Changes to a minibinder against a Methylobacterium Tat pathway signal protein

The target was the Tat pathway signal protein from Methylobacterium.

Target sequence: MRFIGLALALACGTASGAEARHAAPPRDLECRDIRRLGDNFLLDLRIRLVFSRARHSYVRLENTGRGWQPVAERPYLAVEPTRIVLADNPSFTTYIERLTGDYYHVDRTGAGLSVWGRCALVGGLNRLF

Starting binder sequence: NVVIVIFPHKKESKEPSSEEFIKGIKKLSEKAKKELLEALKELEKELEKNPDYGADIFVVDNETEKYMSDELDLESVKEAIKILE

The predicted pose of the binder on its target:
């Protein structure tokens, strides 16, 4: 399956000075060592997040040992100085701590899976993002 | 399979460097090179219509487990097409 997302954003978004740097998501993250919250059981799952600032979204790819597969394009909620919030709703929250790279998906319903892991920049870059 | 994601966007004022991207495309499988060529030709058309635009590109070649990402301008896209043709 191929994803070719060609989107032309016409909205003129501007950001000021130093705050603009914290408002931008990273381009591409890989999140590894995904573990079940609570007992830290290591899942056979890697996640890759490919961000588009212009679309205010990201493409999530998953790898369960048979290669990377795109799952969907989703809006992200916020990019803050200390974290990137992918989702925050009554059913769950998903966010990334920027200084540590820690990834969290926390289920709020009691019926879903909660996990945590570690994200880093793709391409051998430093872990800060 | 091959995953290619392209996000066109209005350029910042700095010039991007494509040297690492050009090196990376030579290492792709033949299938990935063919698919990338097709995607870059489509991107070239879009960037020619919008000279203030560049694009972020992300490529994953599942056969070799190689990946690459970069920010490209029209000139970098044209150079990559030349190499892949």
């Amino acid at each position: 399956m191929r994803f070719i997302g060609l989107a032309l954003a016409l909205a003129c978004g501007t950001a000021s000075g130093a705050e603009a740097r914290h408002a931008a998501p990273p381009r591409d993250l890989e999140c590894r060592d995904i573990r079940r919250l609570g007992d830290n059981f290591l899942l056979d799952l890697r996640i890759r997040l490919v961000f588009s600032r212009a679309r205010h979204s990201y493409v999530r790819l998953e790898n369960t040992g048979r290669g990377w597969q795109p799952v969907a394009e989703r809006p992200y909620l916020a990019v803050e100085p200390t974290r990137i919030v992918l989702a925050d709703n009554p059913s769950f929250t998903t966010y990334i701590e920027r200084l540590t790279g820690d990834y969290y998906h926390v289920d709020r319903t009691g019926a879903g899976l909660s996990v945590w892991g570690r994200c880093a920049l793709v391409g051998g870059l430093n872990r800060l993002f | 399979n091959v995953v290619i994601v392209i996000f066109p966007h209005k350029k910042e004022s700095k010039e991007p460097s494509s040297e690492e991207f050009i090196k990376g495309i030579k290492k792709l499988s033949e299938k990935a090179k063919k698919e990338l060529l097709e995607a870059l030709k489509e991107l070239e058309k879009e960037l020619e219509k919008n000279p203030d635009y560049g694009a972020d590109i992300f490529v994953v070649d599942n056969e070799t487990e190689k990946y690459m990402s970069d920010e490209l301008d029209l000139e970098s896209v044209k150079e990559a097409i030349k190499i892949l043709e």

All structures and effects on binding described here were predicted by computation, and none was measured.

1. The first mutant combined V3->F and Y53->N in the binder, and its predicted binding was weaker. V3, in the first strand, had grazed target M1, L61, W68 and P70, while Y53, in the second, had rested on target L8. The mutant could not be placed reliably. Crowding by the new ring or loss of hydrophobic contact with L8 may have been responsible. The starting binder remained the working design.

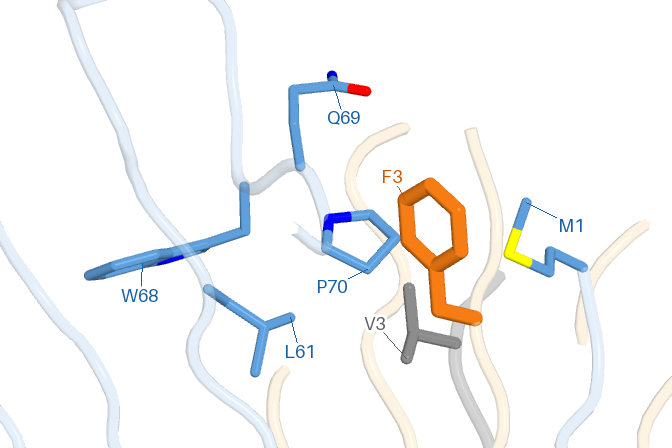
V3->F beside target M1, L61, W68, Q69 and P70, with the old side chain in gray, the new one in orange and target residues in blue. Each close-up shows one of several predicted models, with close polar atoms joined by dashes; the text counts only contacts that most of the models share.

2. Together, P8->V and S69->E left predicted binding about the same. P8, in the first strand, had lightly touched target G5, L6 and A7, and valine made no lasting contact. In the third strand, glutamate brought a negative charge near target D28, which serine had only brushed. Neither change offered an evident new attraction, and neither was kept.

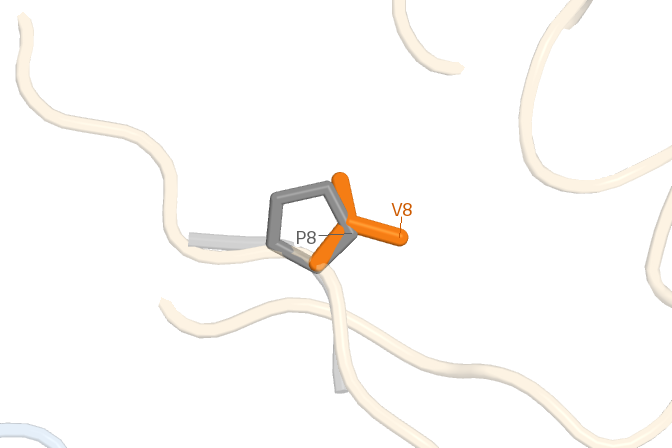
P8->V, with the old binder laid onto the new pose and no target residue near enough to draw.

3. Predicted binding weakened with F7->E and E42->Q. F7 had packed from the first strand against target V50, F51, S52, R55 and V59, whereas E42, in the second helix, had no regular partner. No dependable pose emerged, and the pair was discarded. Putting a charge on a partly hydrophobic patch seemed the likelier cause, although it was not tested alone.

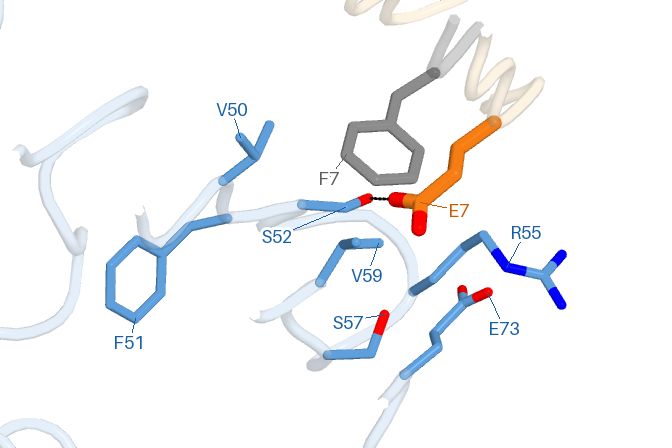
F7->E among target V50, F51, S52, R55, V59 and E73.

4. The mutant carrying Y53->I and D70->Q had weaker predicted binding and was set aside. Y53 had lain against target L8, and the backbone of D70, in the third strand, had hydrogen-bonded to target R27. Isoleucine is still hydrophobic and glutamine retains the backbone groups, so without a trustworthy new pose these contacts did not explain the loss.

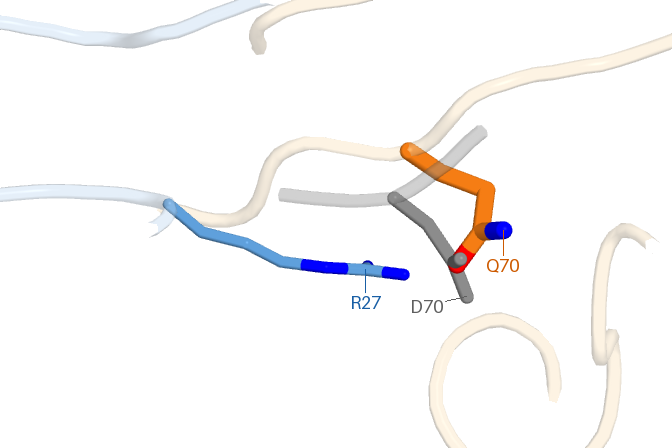
D70->Q next to target R27.

5. With V2->W and E46->V, binding was predicted to be weaker. Both sites had been peripheral, V2 in the first strand skimming target M1 and R2, and E46 in the second helix just reaching target L8. The mutant's placement was uncertain, and such slight contacts gave no clear cause. Both changes were dropped.

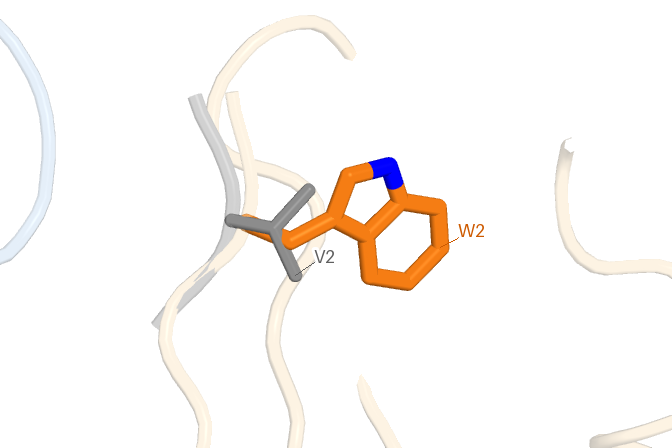
V2->W, with no target residue close enough to be shown.

6. Pairing N62->A with S69->E weakened predicted binding. From a binder loop, N62 had packed against target G67 and W68 and hydrogen-bonded to the W68 backbone, a bond that a methyl side chain cannot make. The mutant lacked a reliable pose and was not retained. Since S69->E had been tolerated in mutant 2, suspicion fell mainly on the lost asparagine.

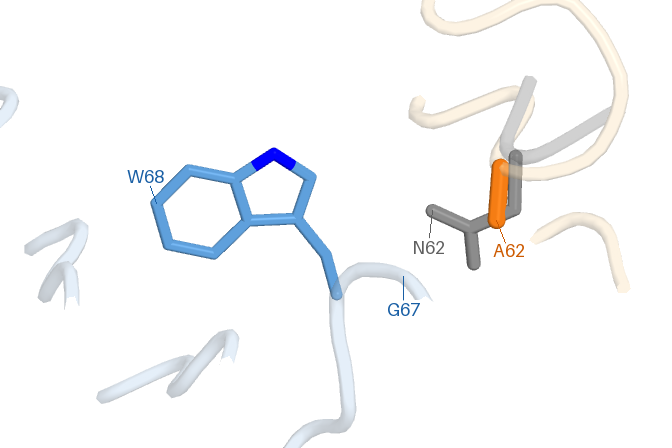
N62->A near target G67 and W68, with the mutant laid onto the earlier design's pose.

7. N1->M and F58->Y gave weaker predicted binding and were not carried forward. The binder's terminal N1 had only grazed target M1, W68 and Q69, but F58, in the second strand, had packed against target R27, D28 and V50. Burying an added hydroxyl can be costly, though the uncertain pose and the accompanying change left this a conjecture.

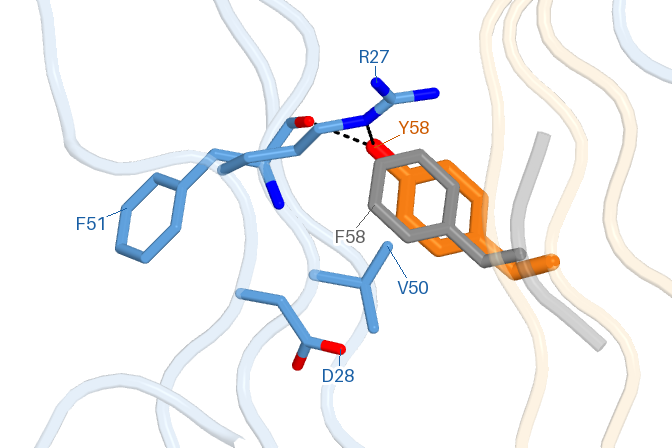
F58->Y with target R27, D28, V50 and F51.

8. When E35->K was combined with V60->P, predicted binding was weaker. E35, in the second helix, had scarcely reached target R2, while V60, in the second strand, had leaned on target W68. The complex could not be modelled with confidence. Proline lacks a backbone amide hydrogen and may have disturbed the strand. The working design stayed as it was.

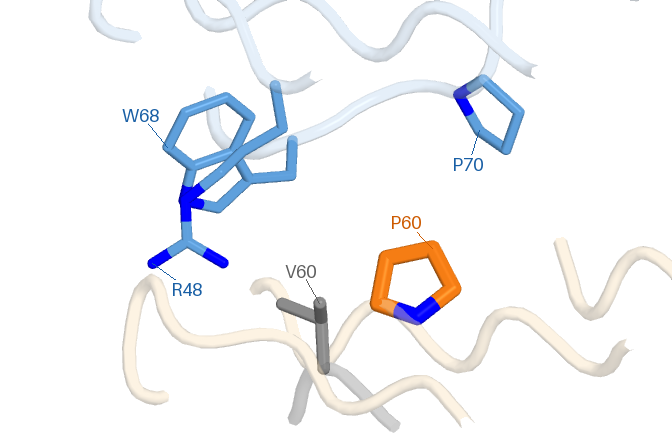
V60->P alongside target R48, W68 and P70.

9. Changing the first strand by V3->D and P8->L led to weaker predicted binding. V3 had sat at the edge of target M1, L61, W68 and P70, and P8 beside target G5 to A7. No convincing pose was found, and the mutant was dropped. Aspartate would plausibly be ill suited to those nonpolar neighbours, but its effect was not isolated.

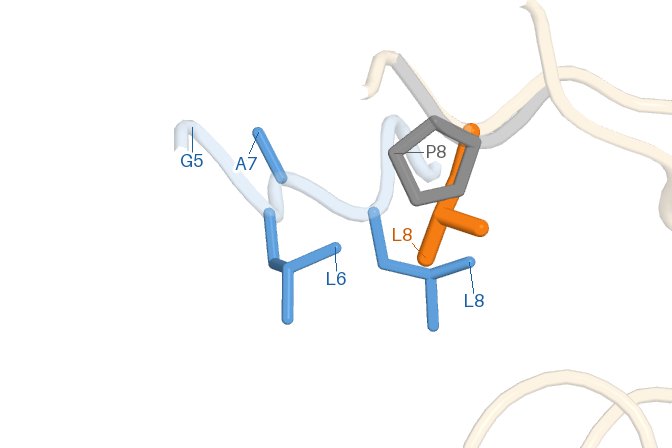
P8->L by target G5, L6, A7 and L8, with the mutant superimposed on the earlier design's pose.

10. P8->I with Y67->D made predicted binding stronger, and this mutant became the working design. Isoleucine packed against target L8 and L10, where proline had made only glancing contacts nearby. In the third strand, Y67 had packed against target R48, V122 and G123 and hydrogen-bonded to the G123 backbone; aspartate instead formed a salt bridge with R48. The pose shifted, and binder I6 also met target L8. Added packing, charge pairing or both could have produced the gain.

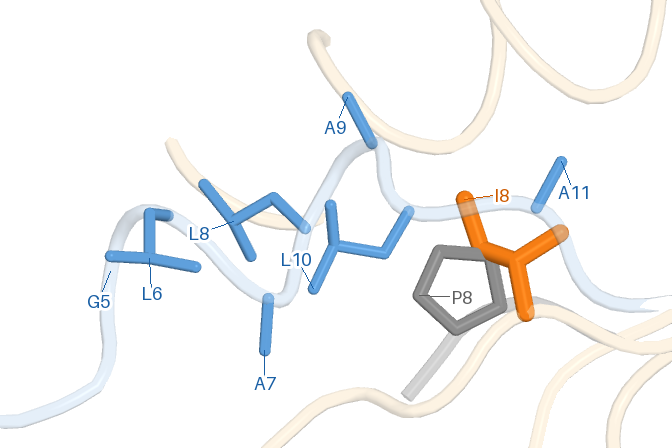
P8->I along the target stretch from G5 to A11.

11. Predicted binding was much weaker after F7->H and I57->E, and both were rejected. F7 had been lying against target S52, R55 and V59, while I57, in the second strand, had marginal contact with target R27. The mutant had no secure pose. The smaller, more polar histidine may have packed poorly, although replacing a hydrophobic strand residue with glutamate could also have unsettled the fold.

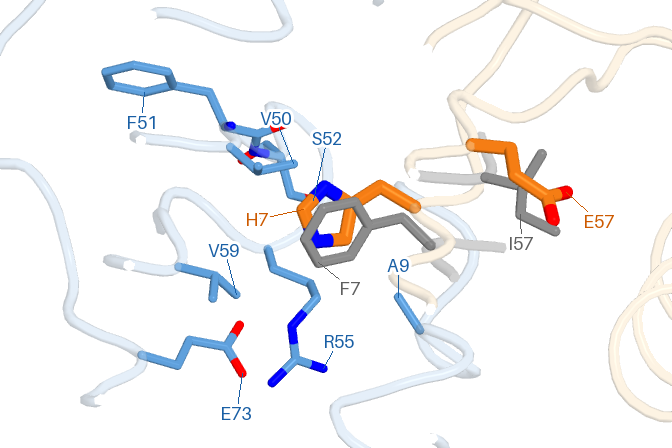
F7->H and I57->E, with target residues including V50, F51, S52, R55 and V59.

12. The single change D56->Q made little difference to predicted binding and was not adopted. This second-strand aspartate had formed a salt bridge with target R27. Glutamine packed against R27 and hydrogen-bonded to the backbones of target R27 and F51, while binder D70 lost its backbone hydrogen bond to R27. Gains and losses apparently balanced.

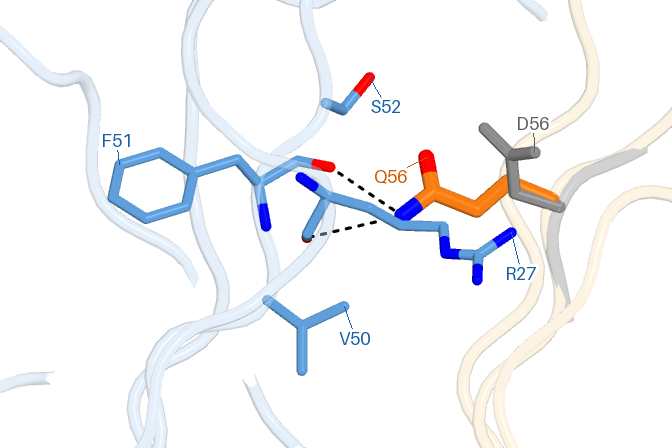
D56->Q near target R27, V50, F51 and S52.

13. On its own, D67->I weakened predicted binding. The salt bridge to target R48 gave way to a backbone hydrogen bond with that residue and packing against target R48, L61 and W68, in a different pose. The added hydrophobic contact did not appear to compensate, suggesting that a negative charge suited this position. D67 was retained.

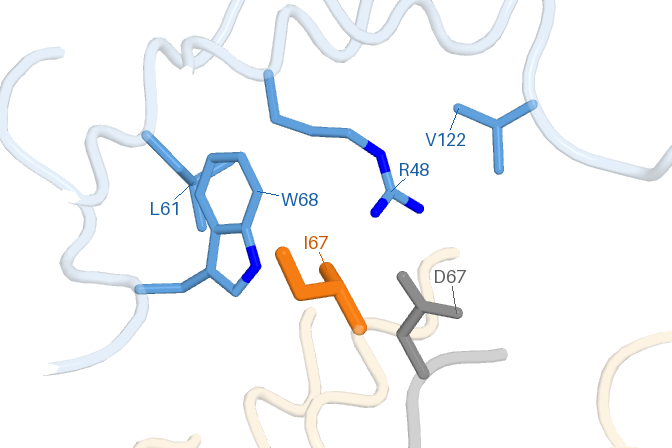
D67->I with target R48, L61, W68 and V122.

14. The combination of V5->M and N62->Q produced far weaker predicted binding and was discarded. V5, in the first strand, had rested on target V59, and N62 had held its contacts with target G67 and W68. Both replacements preserved the general chemistry but added length, which closely fitted sites might not accommodate. With no reliable pose, neither could be singled out.

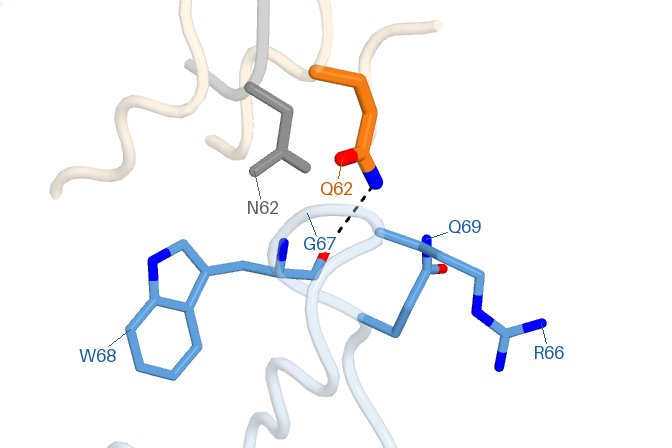
N62->Q beside target R66, G67, W68 and Q69.

15. I8->L left predicted binding essentially unchanged. Isoleucine had packed against target L8 and L10, whereas the new leucine merely brushed target A7, A11 and A54. That packing therefore seemed dispensable, hinting that it had not been the main source of the gain in mutant 10. The working design kept I8.

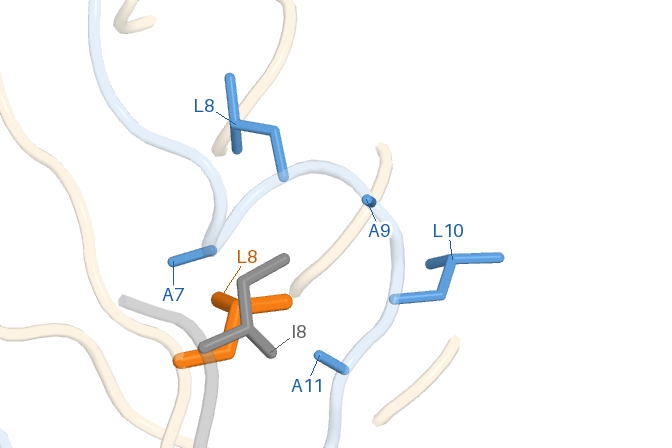
I8->L along target A7, L8, A9, L10 and A11.

16. Introducing F7->Y and I8->R made predicted binding much weaker. F7 had contacted target S52, R55 and V59, and I8 had contacted target L8 and L10. The mutant could not be positioned with any certainty and was abandoned. An extra hydroxyl at the phenylalanine site, or a charge beside the target's leucines, could each have been unfavorable.

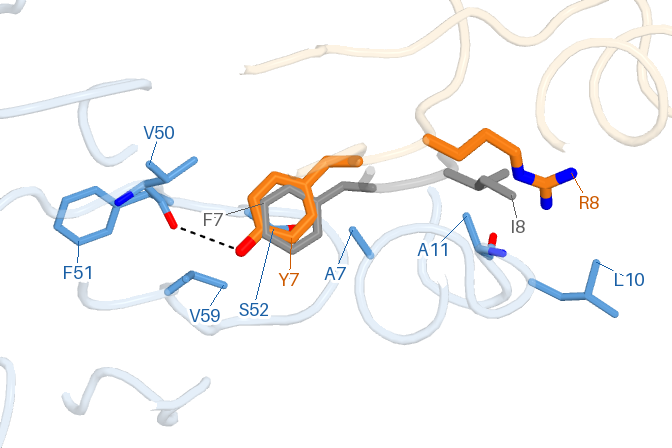
F7->Y and I8->R among target A7, L10, A11, V50, F51, S52 and V59.

17. With S69->R alone, predicted binding was much stronger, and the change entered the working design. Serine had hardly reached target R27 and D28. Arginine hydrogen-bonded to the backbones of target R27 and F51 and packed against R27 despite their like charges, so its reach and hydrogen-bond donors probably outweighed the repulsion. Elsewhere, binder V3 gained packing with target W68, and I8 a backbone hydrogen bond to target R55. Binder I6, I8 and F58 lost packing with target L8, L10 and D28, respectively.

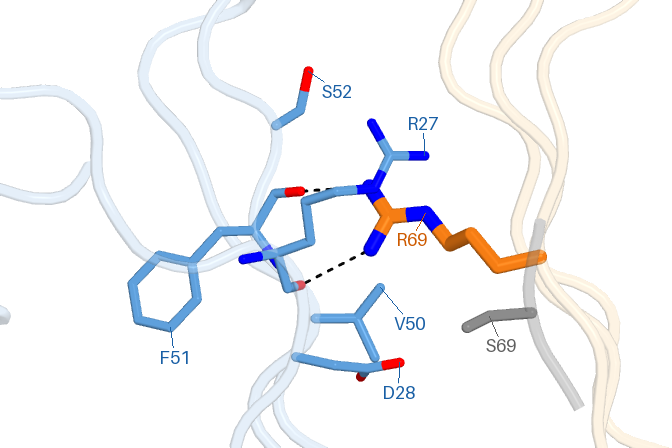
S69->R with target R27, D28, V50, F51 and S52.

18. V60->L and M68->F strengthened predicted binding, and both were kept. Leucine lay against target W68 as valine had, perhaps fitting the ring better, while neither methionine nor phenylalanine at third-strand position 68 made sustained target contact. Binder E65 gained a salt bridge with target R46, although binder D67 came near the like charge of target D28. The benefit may have been partly indirect and could not be assigned to either change.

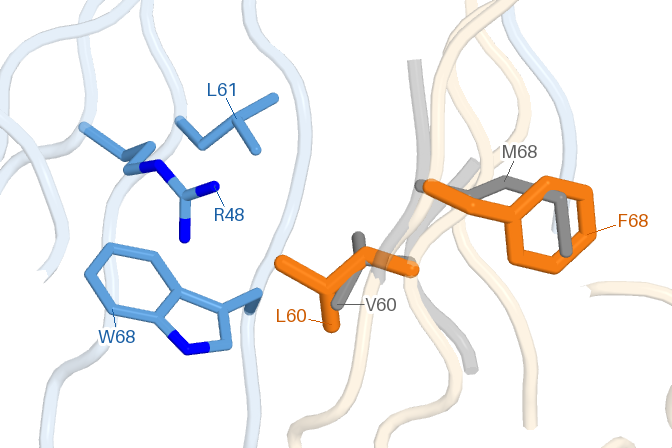
V60->L and M68->F, shown with target R48, L61 and W68.

The best design overall was mutant 18, which carried P8->I, V60->L, Y67->D, M68->F and S69->R. Its predicted binding was much stronger than that of the starting binder, and its interface was modelled with confidence.

Final binder sequence: NVVIVIFIHKKESKEPSSEEFIKGIKKLSEKAKKELLEALKELEKELEKNPDYGADIFVLDNETEKDFRDELDLESVKEAIKILE

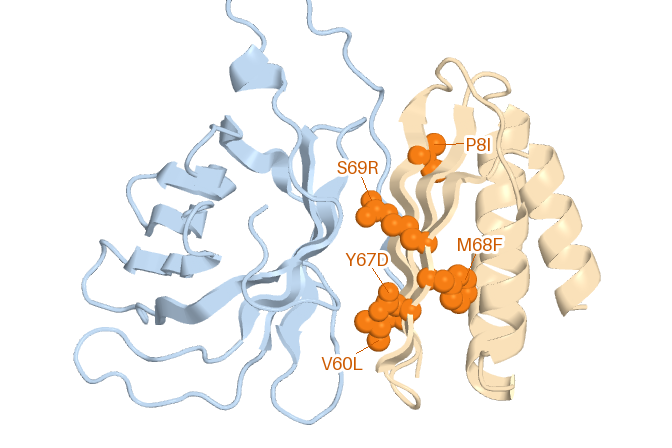
The whole final complex, with the target in pale blue, the binder in pale orange and side chains that differ from the start as orange spheres.

The predictions favored a binder with charged side chains on its third strand. The clearest evidence supported arginine at position 69, reaching the backbones of target R27 and F51, and aspartate over isoleucine at 67, paired with target R48. Binder E65 added a salt bridge to target R46 but was never varied.

The other strands supplied mostly hydrophobic contacts. Binder F7 sat on the target patch around V50, F51 and V59, V5 on target V59, F58 on target R48, V50 and L61, and Y53 on target L8. Binder V3, L60 and the loop residue N62 gathered around target W68, with the asparagine bonding to its backbone. Binder I4 and I6 paired backbone to backbone with target F3 and G5, while position 8 accepted either isoleucine or leucine.

On the less certain evidence of paired changes, the predictions favored keeping phenylalanine at binder positions 7 and 58, valine at 3 and 5, tyrosine at 53 and asparagine at 62. They argued against more polar side chains at 7 or 58, added bulk at 3 or 5, a negative charge at 3 and proline at 60.